Mutating a minibinder against a DUF6915 protein

The target was a DUF6915 domain-containing protein from Pseudomonadota: MAHCYYHALSSVRKWGGTVDDYLPLHQWFDQSKAILADPRHRALRHHAEGIFMLETLFGETLVNADGRVVPVRLVGEQHVREDLGSIPSFADWARLITPQSWMLRGNPLDGAEGVTIDMPLPGEAVSSRNEPPVGGAVSTMI

The starting design was a 73-residue minibinder: SSSDRNILEAFLSAAESKSPSYVRAAFYYDKDKLLSNGFIDQDFADKLEELFPDPDKNFDEIEKLIDELKKKQ

In silico complex, binder last:
Amino acid sequence: MAHCYYHALSSVRKWGGTVDDYLPLHQWFDQSKAILADPRHRALRHHAEGIFMLETLFGETLVNADGRVVPVRLVGEQHVREDLGSIPSFADWARLITPQSWMLRGNPLDGAEGVTIDMPLPGEAVSSRNEPPVGGAVSTMI
Amino acid sequence: SSSDRNILEAFLSAAESKSPSYVRAAFYYDKDKLLSNGFIDQDFADKLEELFPDPDKNFDEIEKLIDELKKKQ
């Protein structure tokens, strides 16, 4: 894709070599676009754990056309930072998902058929929340 | 070896990302290798782990500790 080419050119500016040295790594990050054709596809791989997975798949280093050894982790950091402006963790992405009852199967706190009213995520202020419960339950559990 | 040094350099560059959640993730991913190779000791790891429950709030102190590690190299 055209944006993967941009990332690869940016890699060449940072470490030398050619576009072909980096393009497969950048393409790997964006393969999730085939699953979801909007920017939320990045939730699959655009994070710290996606960068570690890149290292597992492509090795810890690559050797570019100039003979330079380039850490694969730095290429991953470049890609994610260029797309998002920062490098979130997978947990940062996951916290944006409102918990659903089907996510709670096997949890001792929610083994009943009842709906758990929107529960605060760890670190959220409870007393300031004004949002109505999701799923129609009548009260917030404590 | 050069492979071991790559782990240290990758961790040290994580602070330059200015991404607190990434720095935390990179530390825990690399921790065992950083310790076993002697690049950090348990006291340093413990200091970082006290700060990582809230890496955004504590980022200035995290960077300071990592900068101290860079200066030892």
């Amino acid at each position: 894709m055209a944006h993967c080419y941009y990332h690869a050119l940016s890699s060449v500016r940072k470490w030398g070599g050619t576009v072909d040295d980096y393009l497969p790594l950048h393409q790997w990050f964006d393969q999730s676009k085939a699953i979801l054709a909007d920017p939320r596809h990045r939730a699959l791989r655009h994070h710290a754990e996606g960068i570690f997975m890149l290292e597992t798949l492509f090795g810890e280093t690559l050797v570019n056309a100039d003979g330079r050894v380039v850490p694969v982790r730095l290429v991953g950091e470049q890609h994610v930072r260029e797309d998002l402006g920062s490098i979130p963790s997978f947990a940062d992405w996951a916290r944006l998902i409102t918990p659903q009852s089907w996510m709670l199967r096997g949890n001792p706190l929610d083994g009943a058929e009842g709906v758990t009213i929107d529960m605060p995520l760890p670190g959220e202020a409870v007393s300031s929340r004004n949002e109505p419960p999701v799923g129609g339950a009548v009260s917030t559990m404590i | 070896s050069s492979s071991d040094r790559n782990i240290l350099e990758a961790f040290l560059s994580a602070a330059e990302s200015k991404s607190p959640s990434y720095v935390r993730a990179a530390f825990y991913y690399d921790k065992d290798k950083l310790l076993s190779n002697g690049f950090i000791d348990q006291d340093f790891a413990d200091k970082l782990e006290e700060l990582f429950p809230d890496p955004d709030k504590n980022f200035d102190e995290i960077e300071k500790l990592i900068d101290e590690l860079k200066k030892k190299q």

None of these binders was made or tested, so all structures and binding outcomes are predictions.

The first design, with S to Y at position 21 and A to G at position 25, was predicted to stick to the target less well than the starting baseline. In the binder's second helix, S21 had hydrogen-bonded to target D92 and A25 had rested against target F52. The tyrosine only grazed target S89, and the glycine nearly lost F52. The binder shifted and gained contacts through its first helix, apparently too little to compensate.

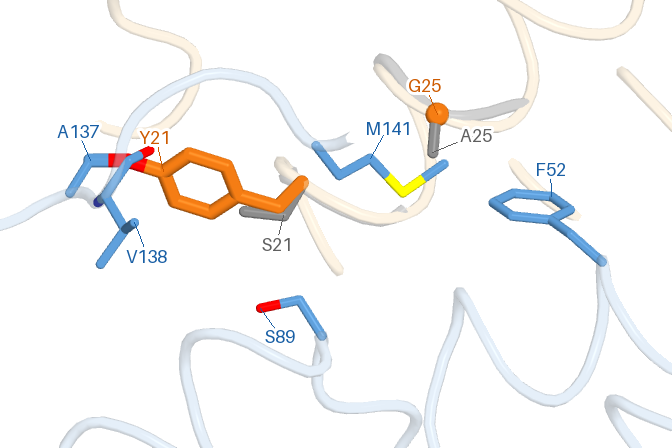
S to Y at 21 and A to G at 25 near target F52 and S89, with the old binder overlaid on the new pose, old side chains gray, new ones orange and target residues blue. The close-ups each come from a single predicted structure, whose polar contacts are dashed; the text counts only contacts that most of the models share.

A to E at position 10 with Y to S at position 22 probably impaired binding severely. The binder could not be placed reliably. Its A10 had leaned on target R73, while Y22 had nestled among target A48, I51, F52, E77 and I87 and hydrogen-bonded to E77. Serine is presumably too small to fill that space.

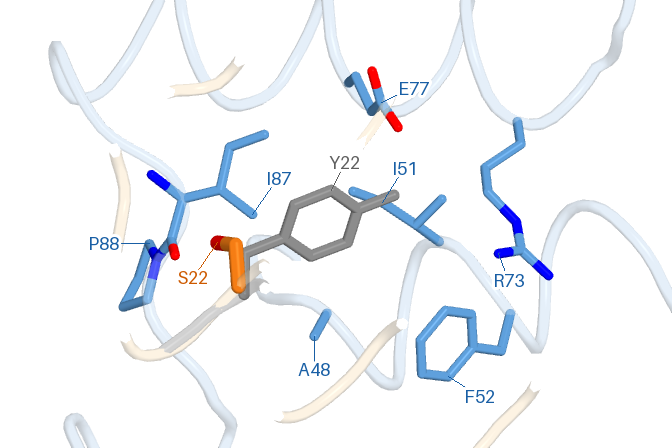
Y to S at 22, overlaid on the earlier pose, with target A48, I51, F52, E77 and I87.

With A to V at position 25 and Y to T at position 29, one would expect much weaker binding. Both new residues still touched target F52, and the valine also reached target A48 and E49, though the binder moved and its R24 came near the like-charged target R95. That repulsion may have hurt, as may placing two beta-branched residues in a helix.

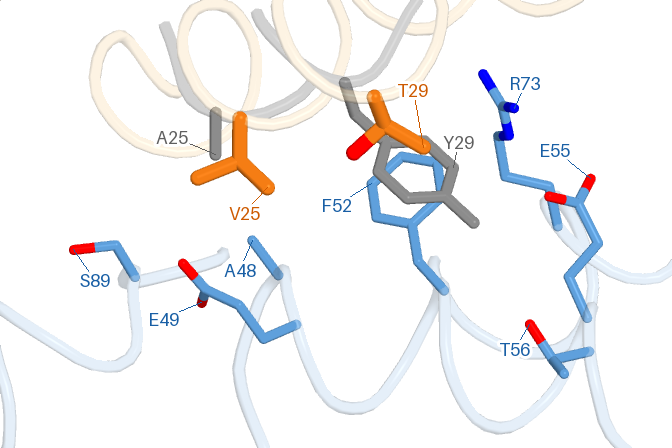
A to V at 25 and Y to T at 29, with target A48, E49 and F52.

Next came S to Y at position 17 and Y to R at position 22: predicted binding deteriorated sharply, with no dependable pose. The binder's loop residue S17 had only brushed the target. Arginine could in principle pair with target E77, but seemed a poor substitute for a ring in largely hydrophobic surroundings.

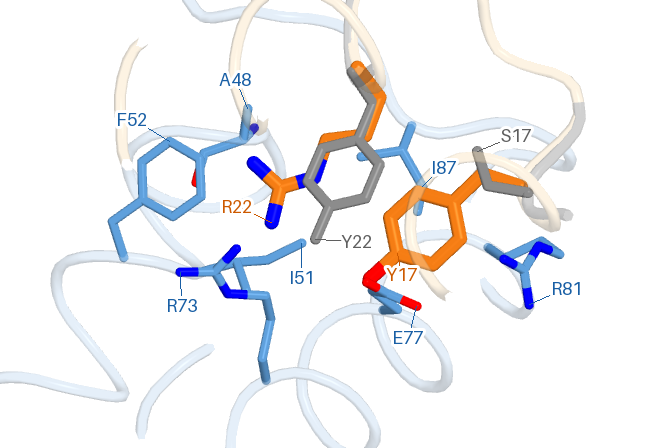
Y to R at 22 and S to Y at 17, overlaid on the earlier pose, with target F52, E77, R81 and I87.

If the binder took on S to L at position 19 and Y to I at position 29, its engagement would likely be badly impaired. No trustworthy complex emerged. In the binder's loop, S19 had hydrogen-bonded to the backbone of target I87, which a leucine side chain cannot do, and position 29 gave up the ring that had met target F52.

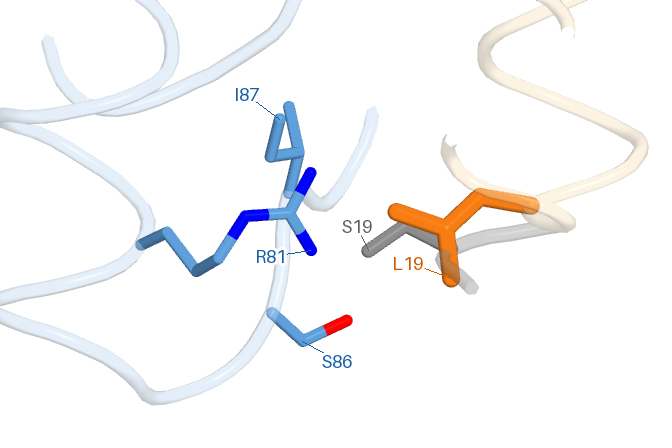
S to L at 19, with target R81, S86 and I87.

For the design with S to V at position 21 and Y to F at position 22, binding probably fell steeply, and the pose was again uncertain. Each mutation removed a hydroxyl, one from the residue bonded to target D92 and one from the residue bonded to target E77. Keeping the ring was not enough here, which suggested that at least one of those bonds mattered.

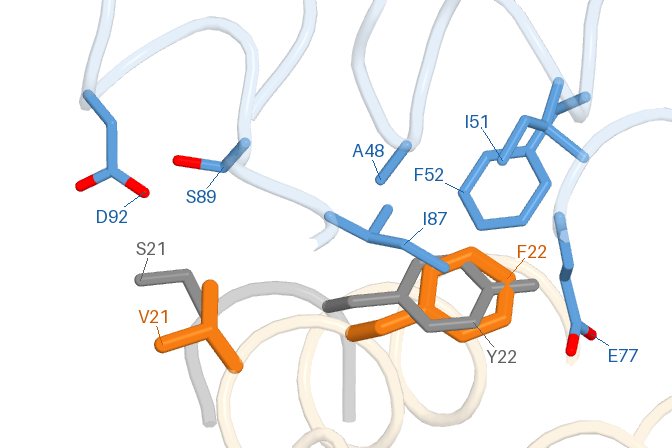
Y to F at 22 and S to V at 21, with target F52, E77 and D92.

The binder bearing S to H at position 13 and S to D at position 19 was predicted to hold the target better than the baseline. In the first helix, S13 had hardly reached target L74 and E77, whereas histidine lay against L74 and hydrogen-bonded to E77. In a shifted pose, D19 kept the bond to the target's I87 backbone, touched S86 and formed a salt bridge with R81. Either mutation could have helped, and both entered the baseline.

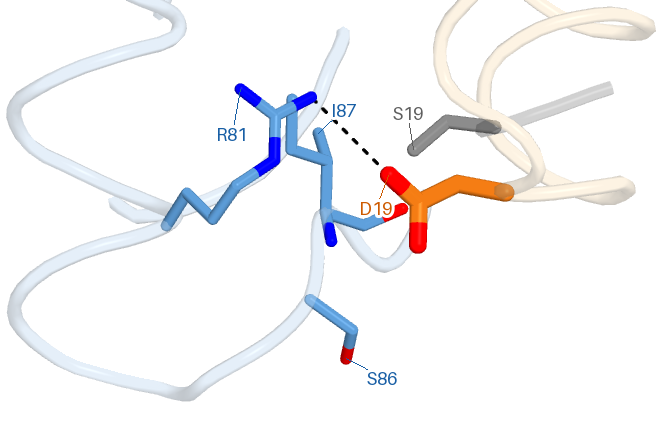
S to D at 19, with target R81, S86 and I87.

A to S at position 25 with D to E at position 30 probably weakened binding. The serine stayed against target F52 and added a hydrogen bond to target E49, while the glutamate kept the salt bridge to target R73. However, the binder moved and its Y22 lost target I51, perhaps to accommodate the longer acid.

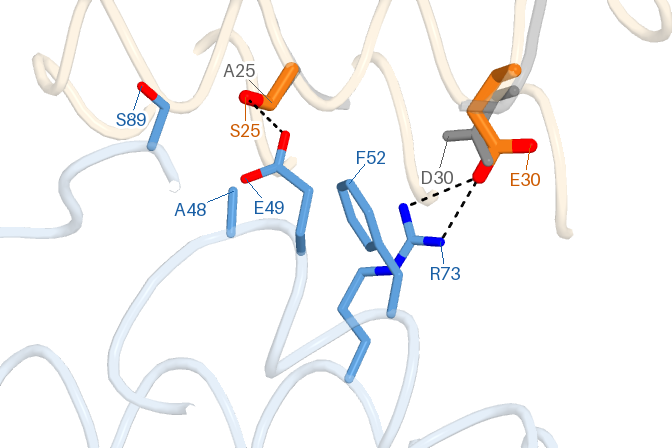
A to S at 25 and D to E at 30, with target E49, F52 and R73.

Given A to H at position 10 and D to N at position 19, one would expect a far looser hold. Histidine touched target R73 as alanine had. Asparagine, though shaped like aspartate, is uncharged, and it lost both the R81 salt bridge and the I87 backbone bond as the binder shifted. That made it the likelier cause.

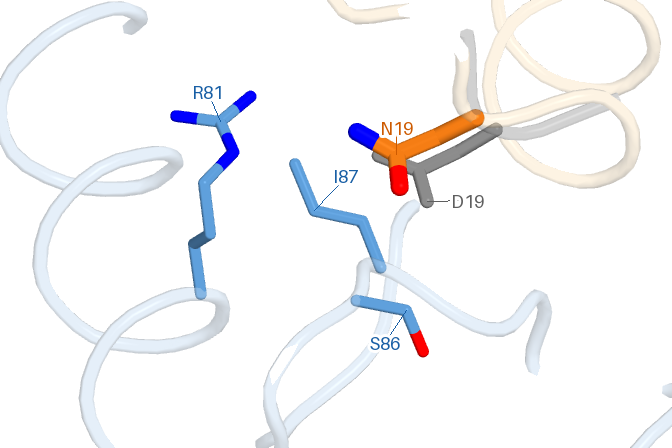
D to N at 19, with target R81, S86 and I87.

Then came A to S at position 25 with Y to H at position 29: predicted binding improved. S25 again bonded to target E49 while touching F52, and H29 kept a ring against F52. This time the pose held, hinting that the earlier setback with S25 came from its partner, E30. Both mutations were carried forward.

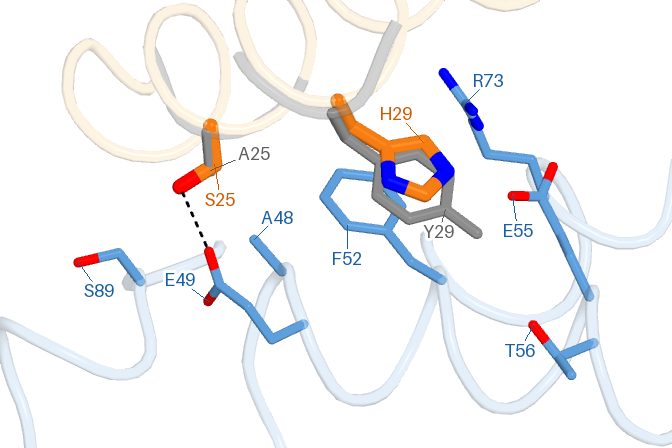
A to S at 25 and Y to H at 29, with target E49 and F52.

With A to V at position 26 and I to V at position 62, engagement would likely be about the same. V26 made firmer contact with target F52 than alanine had, but the binder's Y22 lost its own contact there, a possible even trade. Position 62, in the fourth helix, had no lasting target contact. The baseline stayed.

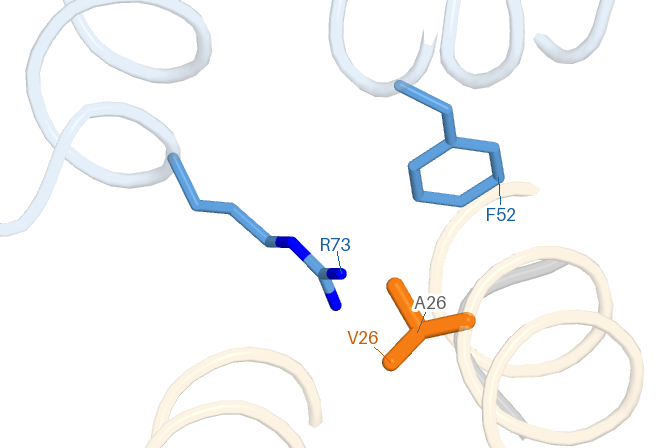
A to V at 26 near target F52 and R73, with the old binder overlaid on the new pose.

For A to H at position 10 with E to A at position 50, binding probably remained much as it was. H10 touched target P71 as well as R73, and position 50 lay off the interface. Neither was kept, but the apparent tolerance for H10 pointed further to N19 as the earlier problem.

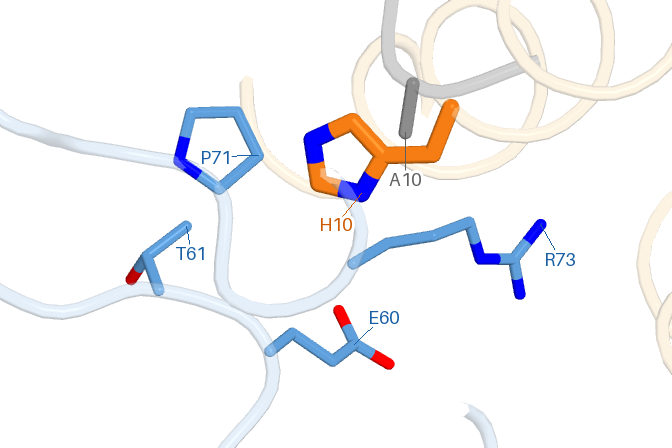
A to H at 10, with target P71 and R73.

The binder carrying S to N at position 21 and A to M at position 26 was modelled as sticking less well than the baseline. N21 still bonded to target D92, and M26 only skimmed the surface. As the binder shifted, its S3 bonded to target E60, but A10 left R73 and H13 left L74 and E77. The larger side chains may have displaced the first helix.

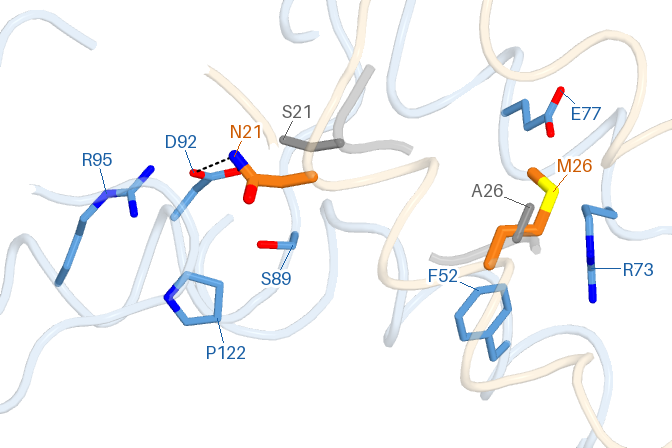
S to N at 21 and A to M at 26, with target F52, R73, E77 and D92.

F to P at position 11 with D to F at position 19 probably damaged binding greatly. F19 lay along target G85, S86 and I87 without the salt bridge or backbone bond, and the binder's Y22 lost target I51. F11 had scarcely met the target, but proline there could also have disrupted the first helix.

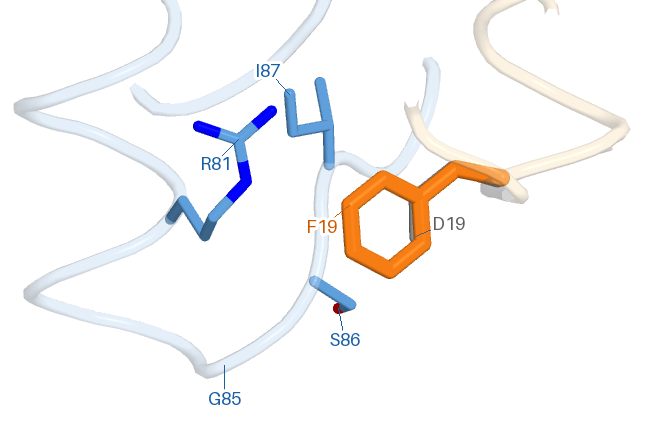
D to F at 19, with target R81, G85, S86 and I87.

From F to W at position 11 and A to E at position 14, one would expect much weaker binding. W11 made no stable target contact. A14 had sat lightly beside target R73 and E77, and its replacement gained a salt bridge to R73 while approaching the negative E77. Repulsion may have outweighed the new pairing, or tryptophan may have strained the binder's fold.

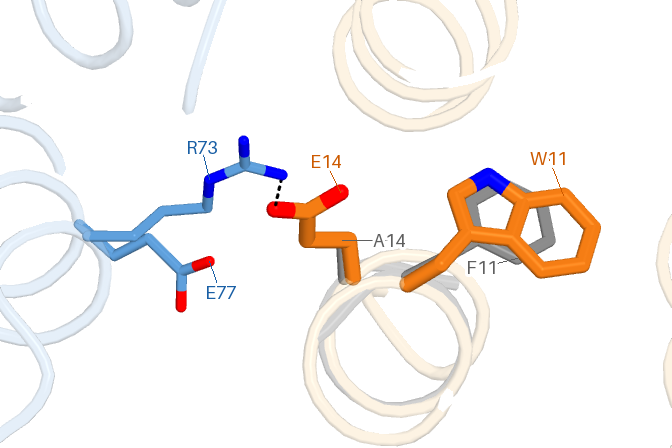
A to E at 14 and F to W at 11 near target R73 and E77, with the old binder overlaid on the new pose.

Another design paired D to Q at position 19 with A to L at position 26: predicted binding declined. Q19 bonded to target S86 but gave up the R81 salt bridge, and L26 pressed against target F52 and R73. The repositioned binder gained contacts elsewhere, yet its H13 lost L74 and E77 and its Y22 lost I51, which probably cost more.

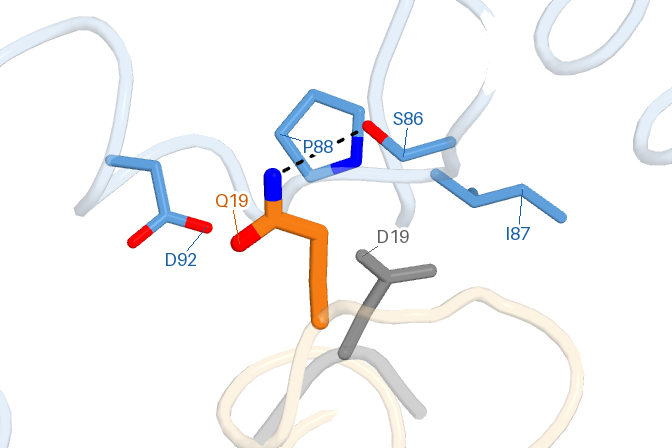
D to Q at 19 near target S86, I87 and P88, with the old binder overlaid on the new pose.

If the binder took on H to E at position 13 and S to G at position 25, its engagement would likely be greatly reduced. E13 still touched target L74 but lost the bond to E77, a fellow acid. G25 lost the bond to target E49 and most contact with F52, and glycine may also have loosened the helix.

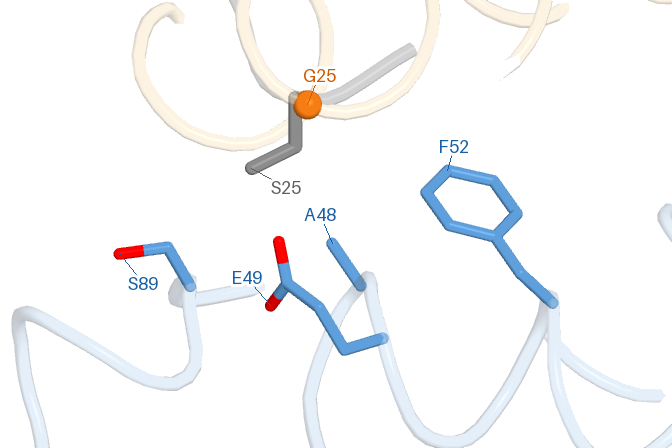
S to G at 25, with target A48, E49 and F52.

For Y to I at position 22 with S to Y at position 25, binding probably dropped drastically, and no pose was credible. Isoleucine lacks the ring and hydroxyl that had served the pocket beside target E77, while tyrosine may have been too bulky where serine had fitted between target E49 and F52.

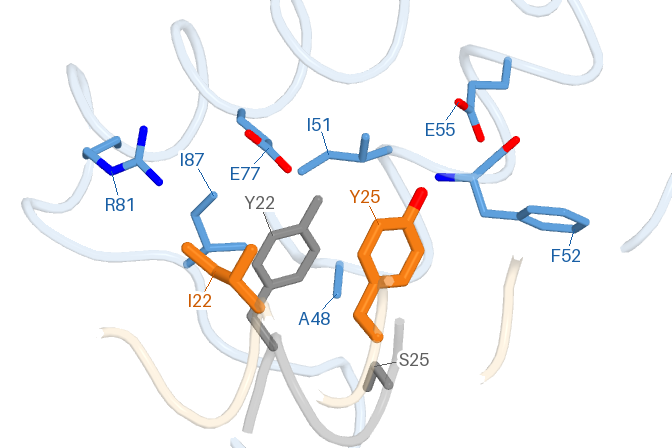
S to Y at 25 and Y to I at 22, with target A48, I51, F52 and E77.

The binder bearing E to F at position 9 and E to I at its own position 49 was predicted to stick better than the baseline. Two acids in the first and third helices became hydrophobic, but neither position held a steady target contact before or after, so contacts did not explain the gain. Both mutations were kept.

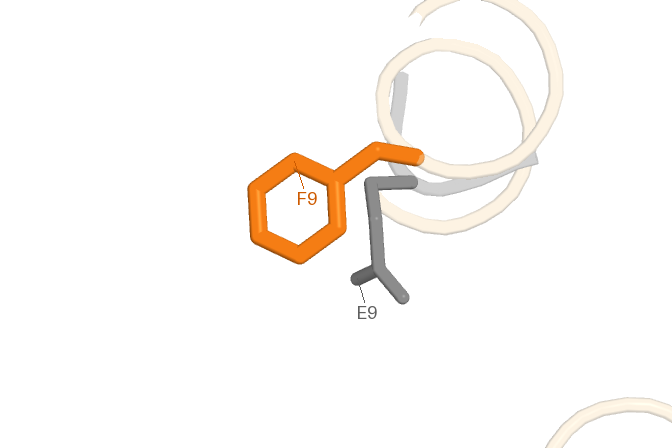
E to F at 9, with no target residue close enough to be drawn.

That design was the best overall, with F9, H13, D19, S25, H29 and I49, a confidently modelled interface and far better predicted binding than the start: SSSDRNILFAFLHAAESKDPSYVRSAFYHDKDKLLSNGFIDQDFADKLIELFPDPDKNFDEIEKLIDELKKKQ

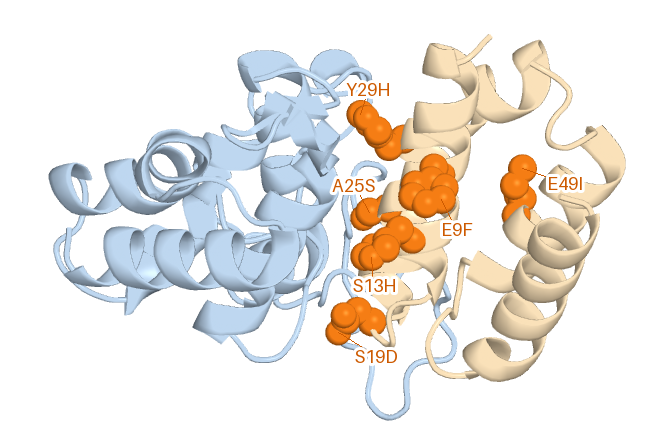
The final complex, with the target pale blue, the binder pale orange and side chains that differ from the start as orange spheres.

For this target, the predictions favored a tyrosine at binder position 22, set among target A48, I51, F52 and I87 and bonded to E77. Every design that replaced it lost a reliable pose, although each carried a second mutation. Around it they favored histidine at 13 for target L74 and E77, and aspartate at 19 for the I87 backbone, though its salt bridge to R81 was absent from the final model. They also favored serine at 21 for target D92, serine at 25 for E49 and F52, a ring such as histidine at 29 against F52, and aspartate at 30 for R73. Position 10, also against R73, accepted alanine or histidine.

The predictions argued against acids at 13 or 14 near target E77, hydrophobic or amide replacements at 19, glycine or bulk at 25, long side chains at 26 and changes to F11. All of these came in paired mutations, so individual blame remained an inference. Overall, the favored binders kept the tyrosine seated and surrounded it with compact polar side chains that supplied hydrogen bonds without dislodging existing contacts.